# Designing a minibinder against spore-associated protein A

The target is spore-associated protein A from *Luteipulveratus mongoliensis*.

Target sequence: MGVLQPAEAHTASEAIAAGCGSGFKTVTDGHRAVTTPTGAKWGDVYLTYNASTRENCVVTVKTSYHGTASKTLARIAIEGESSFHQDWKAYEHFAAIKVKAGGKCVAYWADIAAPTGTAHAAGGRWDFANCG

Starting binder: MKGFDENDLRARIKFRKEINNKIYEIVLKYDPKDGEYILDVYLIKKNGGRKLLYPARQFFDKDVDPEYIIWVIKEILNSLEK

This is the structural model for those sequences.
């Protein structure tokens, strides 16, 4: 519908539903701005959880995008594993990664690259929490 | 890690920061073989050993803006305070 104004909740909700599926909700301490060194905000990263499936999903949402693809990272680490789980590809709107991590502590973070040049934005939580 | 040789790395930044009664060591090295910077963060254990804080490990291309590397370090440290 062309008449709805995107709100942050609607934009995040659309990205979470599209990337993760139904039933995923942002957890406590599950939201960070994705910002450049100069403080510009290029997007948001959300750590979400589905209590029915016991899955976590990390979604990195690009803000105010008009269809310009750029490398977009959604990454989750599960305590006790030796490698990351990630989605790291050129996207116009969002990246997402879904894993079965219920009952385990996780860390999550994002990177958004500029479409041209070498600039990046980052945000996240690089230590384990959300262990339920 | 492919191409990684500890003897080829030169530390560009190495310092410690106390956060919430824990001591972390931040190390940024340059790997000339792969043309990249490698950021590691360690938790210094009470027994004197150190544990790699694996989620904080980062790789940066050699031509990345140094200001971005500093920014990522700050973001990681801020995250550890929360």
């Amino acid at each position: 519908m062309g008449v709805l104004q995107p709100a942050e909740a609607h934009t995040a909700s659309e990205a979470i539903a599209a990337g993760c599926g139904s039933g995923f909700k942002t957890v406590t301490d599950g939201h960070r701005a994705v910002t450049t060194p100069t403080g510009a905000k290029w997007g948001d990263v959300y750590l979400t959880y589905n209590a029915s499936t016991r899955e976590n999903c990390v979604v990195t949402v690009k803000t105010s995008y008009h269809g310009t693809a750029s490398k977009t990272l959604a990454r989750i680490a599960i305590e006790g594993e030796s490698s990351f789980h990630q989605d790291w590809k050129a996207y116009e709107h969002f990246a997402a990664i879904k894993v079965k991590a219920g009952g385990k502590c996780v860390a999550y973070w994002a990177d958004i690259a500029a479409p041209t040049g070498t600039a990046h934005a980052a945000g996240g939580r690089w230590d384990f929490a959300n262990c339920g | 890690m492919k191409g990684f040789d500890e003897n080829d790395l030169r530390a560009r930044i190495k310092f410690r920061k106390e956060i919430n009664n824990k001591i972390y060591e931040i190390v940024l090295k340059y790997d000339p073989k792969d043309g990249e910077y490698i950021l590691d963060v360690y938790l210094i254990k009470k027994n004197g050993g150190r544990k790699l804080l694996y989620p904080a490990r980062q790789f940066f291309d050699k031509d990345v803006d140094p200001e971005y590397i500093i920014w990522v370090i700050k973001e990681i440290l801020n995250s550890l305070e929360k």

Every structure and binding change here is a computational prediction, not an observation.

## The binder's helix and the loop around Pro55

What happens when the binder takes p.Pro55Leu, p.Tyr68Met and p.Trp71Leu? Predicted binding is weaker, with no reliable pose. In the starting binder, loop residue Pro55 rests on target Trp126 and Phe128. On the helix, Tyr68 hydrogen-bonds to target Asp111, and both it and Trp71 touch target Pro37. Losing these rings may spoil the fit.

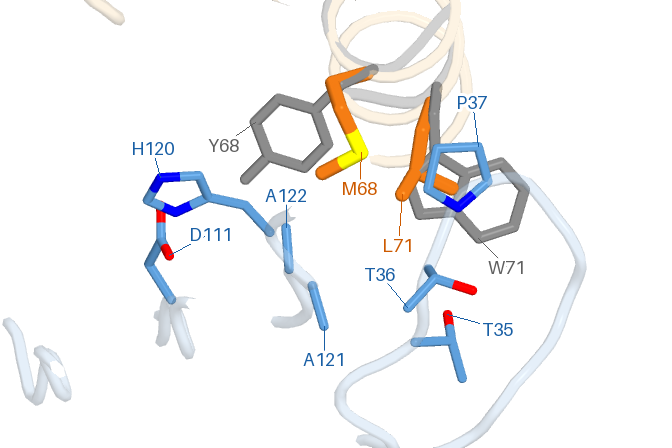
Mutations p.Tyr68Met and p.Trp71Leu are overlaid on the earlier pose near target Pro37 and Asp111, with old side chains gray, new ones orange and target residues blue. Only one of the repeated predictions is pictured each time, with dashes for its possible hydrogen bonds; a bond that most other predictions lack is treated as absent in the text.

How about p.Gln58Met, p.Glu67Asp, p.Tyr68Glu and p.Trp71Leu? This candidate is a poorer predicted binder, and its placement is uncertain. Binder residues 58 and 67 had little or no contact, so suspicion falls on the lost aromatics. Glutamate could also repel target Asp111.

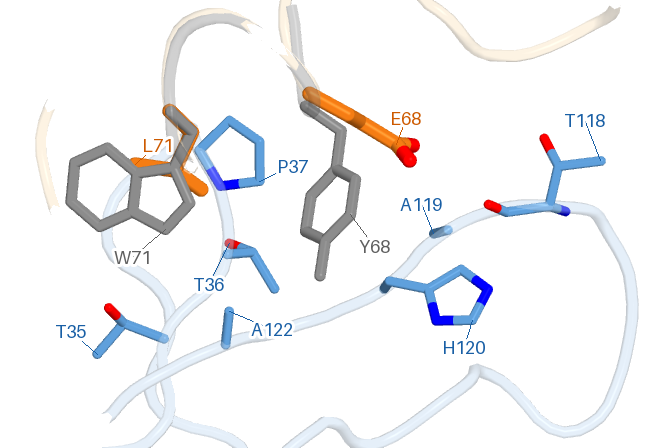
Mutations p.Tyr68Glu and p.Trp71Leu are overlaid on the earlier pose near target Pro37 and His120.

What do p.Pro55Val, p.Gln58Glu, p.Ile76Leu and p.Lys82Pro do? Predicted binding is reduced, and no dependable pose emerges. Binder Pro55 and Ile76 both lay against target Trp126, so reshaping them may disturb that packing.

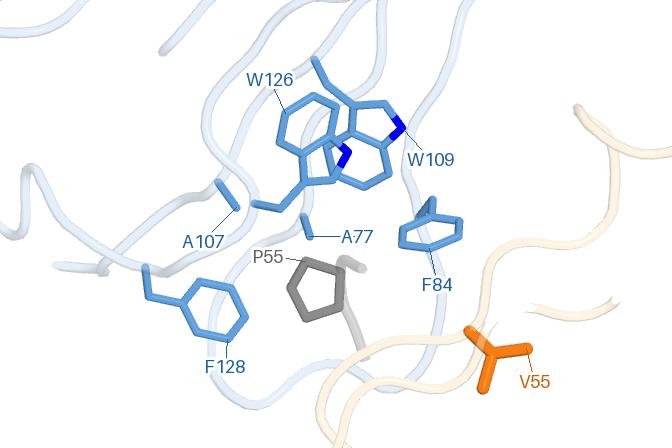
Mutation p.Pro55Val is overlaid on the earlier pose near target Trp126 and Phe128.

Do p.Leu53Glu, p.Tyr68Gly and p.Leu80Val help or hurt? They are expected to hurt, and the docking is unclear. Of these binder residues, only Tyr68 consistently touched the target. Glycine removes its side chain and may loosen the helix.

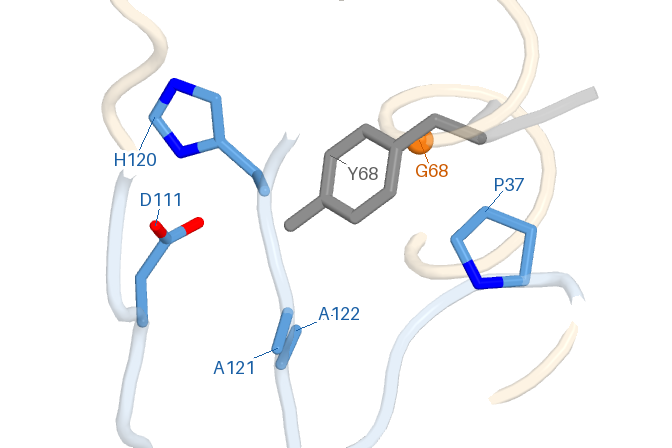
Mutation p.Tyr68Gly is shown near target Asp111 and His120.

## The binder's aromatic positions

Where do p.Tyr54Leu, p.Glu67Asp and p.Tyr68Glu lead? The modelled interaction gets weaker, without a trustworthy pose. The binder's loop Tyr54 covered target Ala77 and Ser82 through Phe84, but its replacement cannot be judged apart from that of Tyr68.

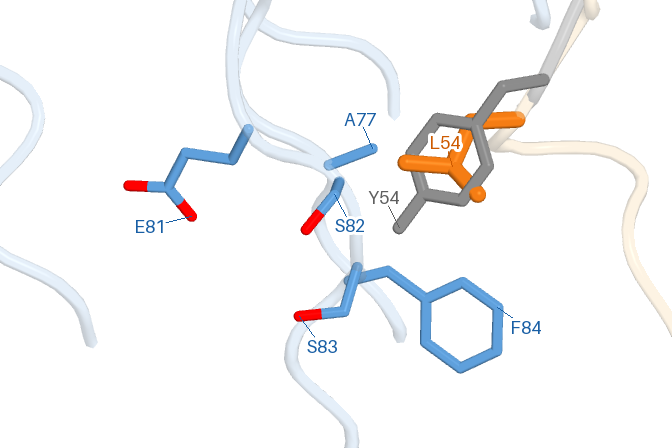
Mutation p.Tyr54Leu is shown beside target Ser82, Ser83 and Phe84.

What follows from p.Tyr54Val, p.Phe59Tyr and p.Trp71Tyr? Predicted binding is much stronger, and this becomes the working design. Binder Val54 keeps a smaller footprint, on target Ser82 and Ser83, while the strand's new Tyr59 reaches target Phe84. Binder Tyr71 preserves the old packing and adds hydrogen bonds to target Thr35, backbone included. The unchanged binder Tyr68 also bonds to the backbone of target Ala121. The mutations arrive together, so none earns sole credit.

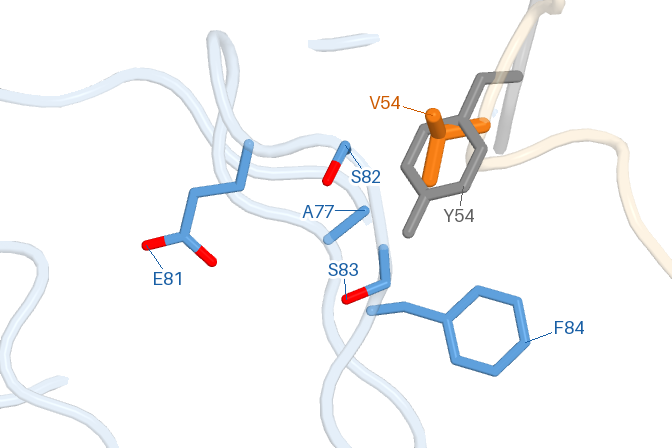
Mutation p.Tyr54Val is shown beside target Ser82, Ser83 and Phe84.

How does the binder respond to p.Tyr68Asn, p.Tyr71Phe and p.Glu75Leu? Predicted binding falls sharply, leaving the pose in doubt. Phenylalanine has no hydroxyl to offer target Thr35, and asparagine is probably too short to replace tyrosine at target Asp111. The helix residue Glu75, which touched target Trp126, changes too.

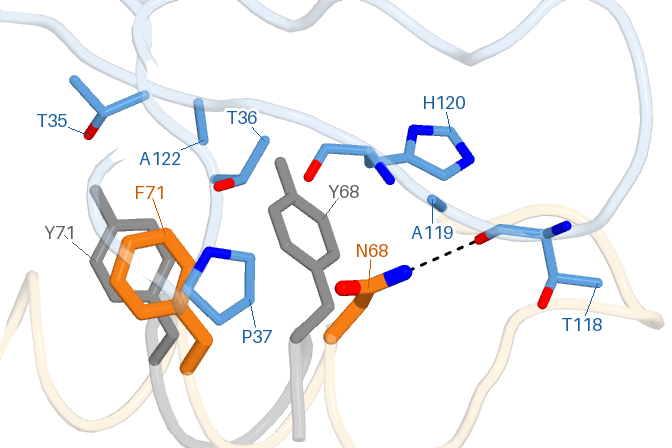
Mutations p.Tyr68Asn and p.Tyr71Phe are shown near target Thr35, Pro37 and His120.

## Around target Trp126 and Thr118

What comes of p.Pro55Ile, p.Gln58Ser and p.Asp65Gln? The result is a poorer predicted binder. Binder Ile55 lacks proline's contacts with target Trp109 and Phe128, and the short Ser58 gives up glutamine's hydrogen bond to target Trp109. These losses apparently outweigh new backbone bonds, including those from binder residues 55 and 57 to target Arg75 and from binder Gln65 to target Thr118.

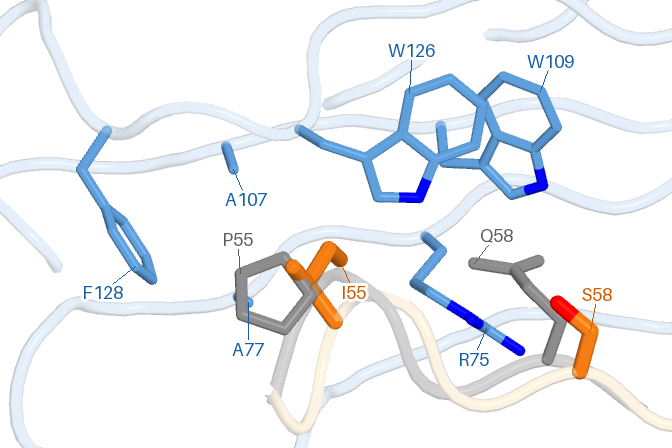
Mutations p.Pro55Ile and p.Gln58Ser are shown near target Arg75, Trp109 and Phe128.

Suppose the binder carries p.Arg57Glu, p.Glu75Arg and p.Ile76Glu: what then? The modelled interaction gets far weaker, and the binder cannot be placed reliably. Its Arg57 lay on target Phe84 and its Ile76 on target Trp126. Carboxylates are plausibly poor partners for those aromatic surfaces.

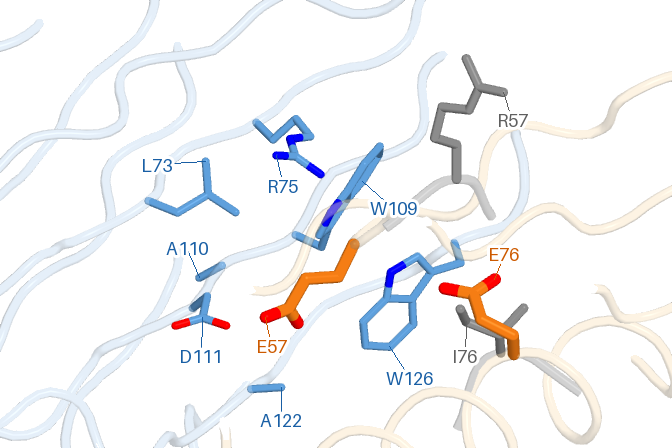
Mutations p.Arg57Glu and p.Ile76Glu are overlaid on the earlier pose near target Arg75, Trp109 and Trp126.

What is the effect of p.Asp65Ala, p.Glu67Asp and p.Tyr71Asn? They are expected to hurt badly, and the pose is unresolved. Binder residues 65 and 67 only grazed the target, which points to position 71. Asparagine can hydrogen-bond, but lacks the reach and ring that tyrosine lays along target Thr35 through Pro37.

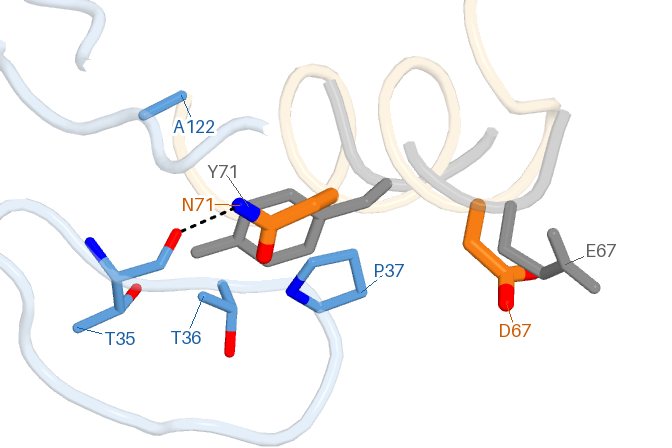
Mutations p.Tyr71Asn and p.Glu67Asp are shown near target Thr35, Thr36 and Pro37.

How does a candidate with p.Val54Leu, p.Tyr68Arg, p.Glu75Phe and p.Ser79Tyr fare? Predicted binding is greatly reduced. The binder shifts, its Arg68 touches target Thr118 and His120 without bonding to Asp111, and its Tyr71 loses the hydrogen bonds to target Thr35. New packing by binder Leu54, Phe75 and Tyr79 evidently fails to compensate.

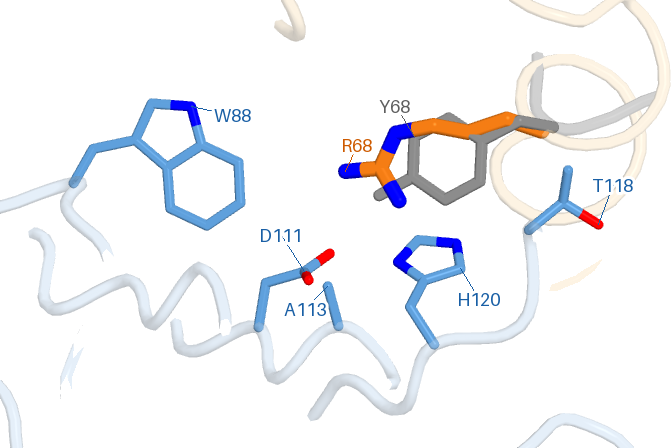
Mutation p.Tyr68Arg is shown near target Asp111, Thr118 and His120, with the old binder overlaid on the new pose.

What about p.Asp63Asn, p.Asp65Leu and p.Glu75Arg? Predicted binding is improved, and the working design takes all three. Binder Asn63 still only brushes target Thr118, but Leu65 in the same loop now packs against target Thr118 and Ala119 and pairs backbones with the former. Binder Arg75 stays on target Trp126 and hydrogen-bonds to the backbone of target Ala122. This suggests that the earlier setback with p.Glu75Arg came from its companions.

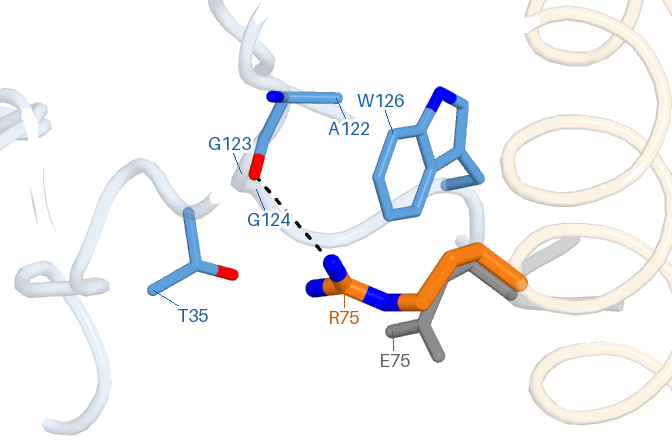
Mutation p.Glu75Arg is shown near target Ala122 and Trp126.

## The binder's strand at 58–59 and its neighbours

Which way do p.Gln58Lys, p.Leu65Val and p.Arg75Asn move things? Predicted binding is much weaker. The pose shifts, and all three new side chains make only glancing contact. The hydrogen bonds to target Trp109, Thr118 and Ala122 disappear, perhaps partly because valine and asparagine are shorter than what they replace.

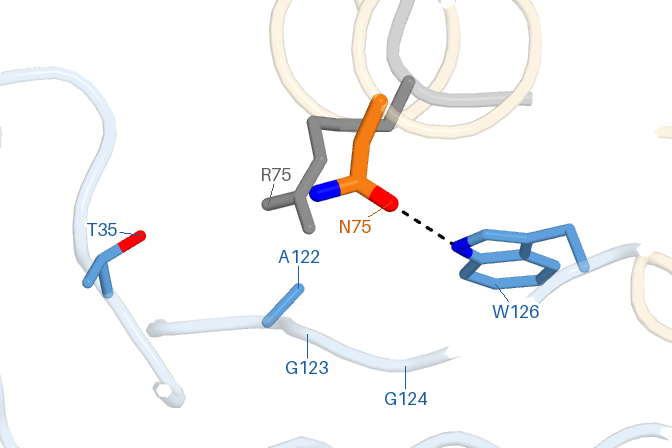
Mutation p.Arg75Asn is shown near target Ala122, Gly123, Gly124 and Trp126.

What do p.Asn47Ser, p.Gln58Ile, p.Asp61Met and p.Val72Ile bring? They give a better predicted binder, which becomes the working design. Binder Asp61 had no stable contact, whereas Met61 lies against target Lys71, Trp88, Gly117 and His120, plausibly burying nonpolar surface. Binder Ile58 packs against target Trp109 without glutamine's hydrogen bond, Ile72 touches lightly, and Ser47 stays clear. Binder Pro55 and Arg57 gain backbone bonds to target Arg75, while Tyr68 loses its bond to target Ala121.

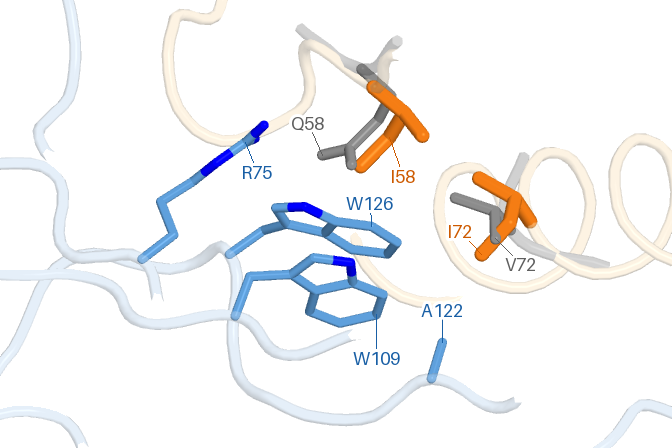
Mutations p.Gln58Ile and p.Val72Ile are shown near target Trp109, Ala122 and Trp126.

And p.Ile58Ala, p.Tyr68Phe, p.Arg75Phe and p.Lys82Glu? Predicted binding is far weaker, with no credible pose. Alanine offers target Trp109 less surface, and the phenylalanine side chains cannot hydrogen-bond to target Asp111 or Ala122. Binder Lys82 formed a salt bridge with target Asp127, which glutamate would likely repel. Any of these could matter.

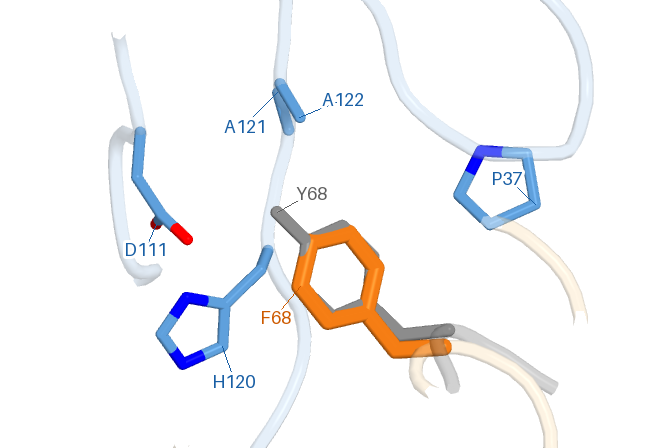
Mutation p.Tyr68Phe is shown near target Asp111 and His120.

What changes with p.Lys14Ser, p.Tyr59Met, p.Met61Glu and p.Asn63Ile? The modelled interaction gets much weaker. Binder Glu61 forms a salt bridge with target Lys71 but surrenders methionine's packing. Binder Met59 keeps target Phe84 while losing Trp88, and Ile63 drops a hydrogen bond to the backbone of target Thr116. Binder position 14 stays outside the interface. The new charge pair seemingly cannot repay these losses.

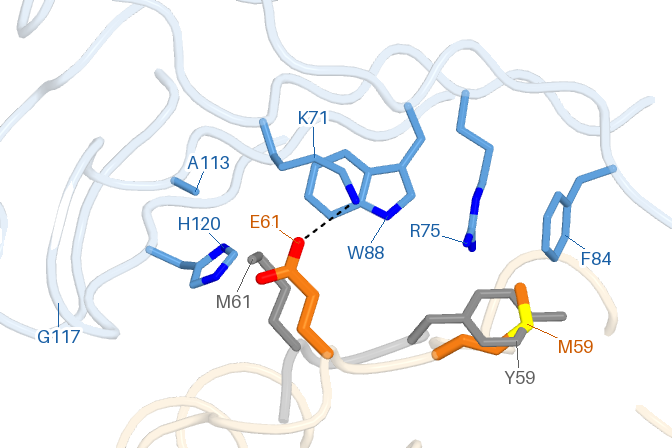
Mutations p.Met61Glu and p.Tyr59Met are shown near target Lys71, Phe84 and Trp88.

How do p.Arg57Lys, p.Asn63Ser and p.Tyr68Val turn out? They are expected to hurt severely, and the binding mode is uncertain. Binder Arg57 and Asn63 touched target Phe84 and Thr116 respectively, but the likelier culprit is Val68, which has neither tyrosine's ring nor its hydroxyl.

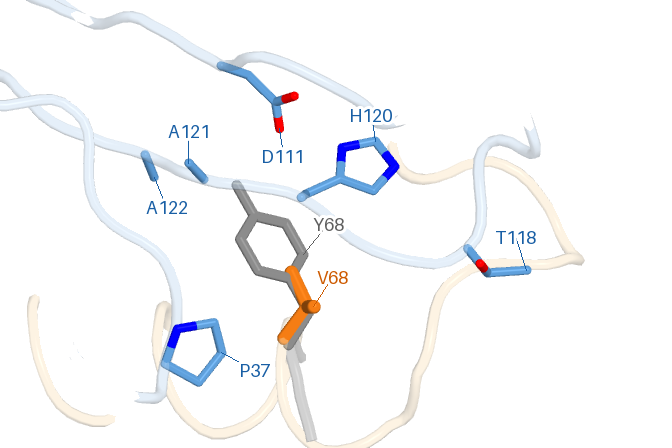
Mutation p.Tyr68Val is overlaid on the earlier pose near target Pro37, Asp111 and His120.

## What the target wants

The best design is the working design completed by p.Asn47Ser, p.Gln58Ile, p.Asp61Met and p.Val72Ile. Its predicted binding is far stronger than the starting binder's, and its interface is modelled with confidence.

Final sequence: MKGFDENDLRARIKFRKEINNKIYEIVLKYDPKDGEYILDVYLIKKSGGRKLLVPARIYFMKNVLPEYIIYIIKRILNSLEK

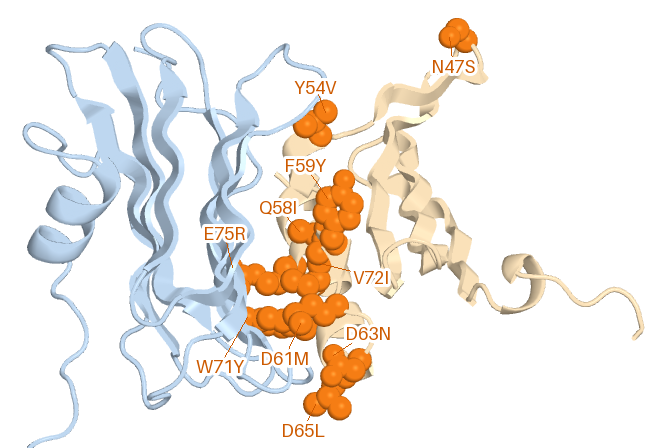
The final complex shows the target in pale blue, the binder in pale orange and the side chains that differ from the start as orange spheres.

Because mutations came in groups, individual preferences are inferences. On the binder's helix, the predictions favor tyrosines at 68 and 71, combining packing around target Pro37 with hydrogen bonds to target Asp111 and Thr35. They also favor a long hydrogen-bond donor, arginine, at 75, isoleucine at 76 against target Trp126, and a positive charge at 82 for target Asp127.

Along the binder's strand and loops, they favor compact Val54, rigid Pro55, and Arg57 and Tyr59 over target Phe84. Nonpolar Ile58, Met61 and Leu65 suit target Trp109, Trp88 and Thr118 respectively, while the binder's Asn63 supplies a bond to target Thr116.

They argue against replacing binder Tyr68 or Pro55, stripping the hydroxyl from Tyr71, shortening side chains at 58 or 75, and trading packing on the target's aromatic rings for acidic groups.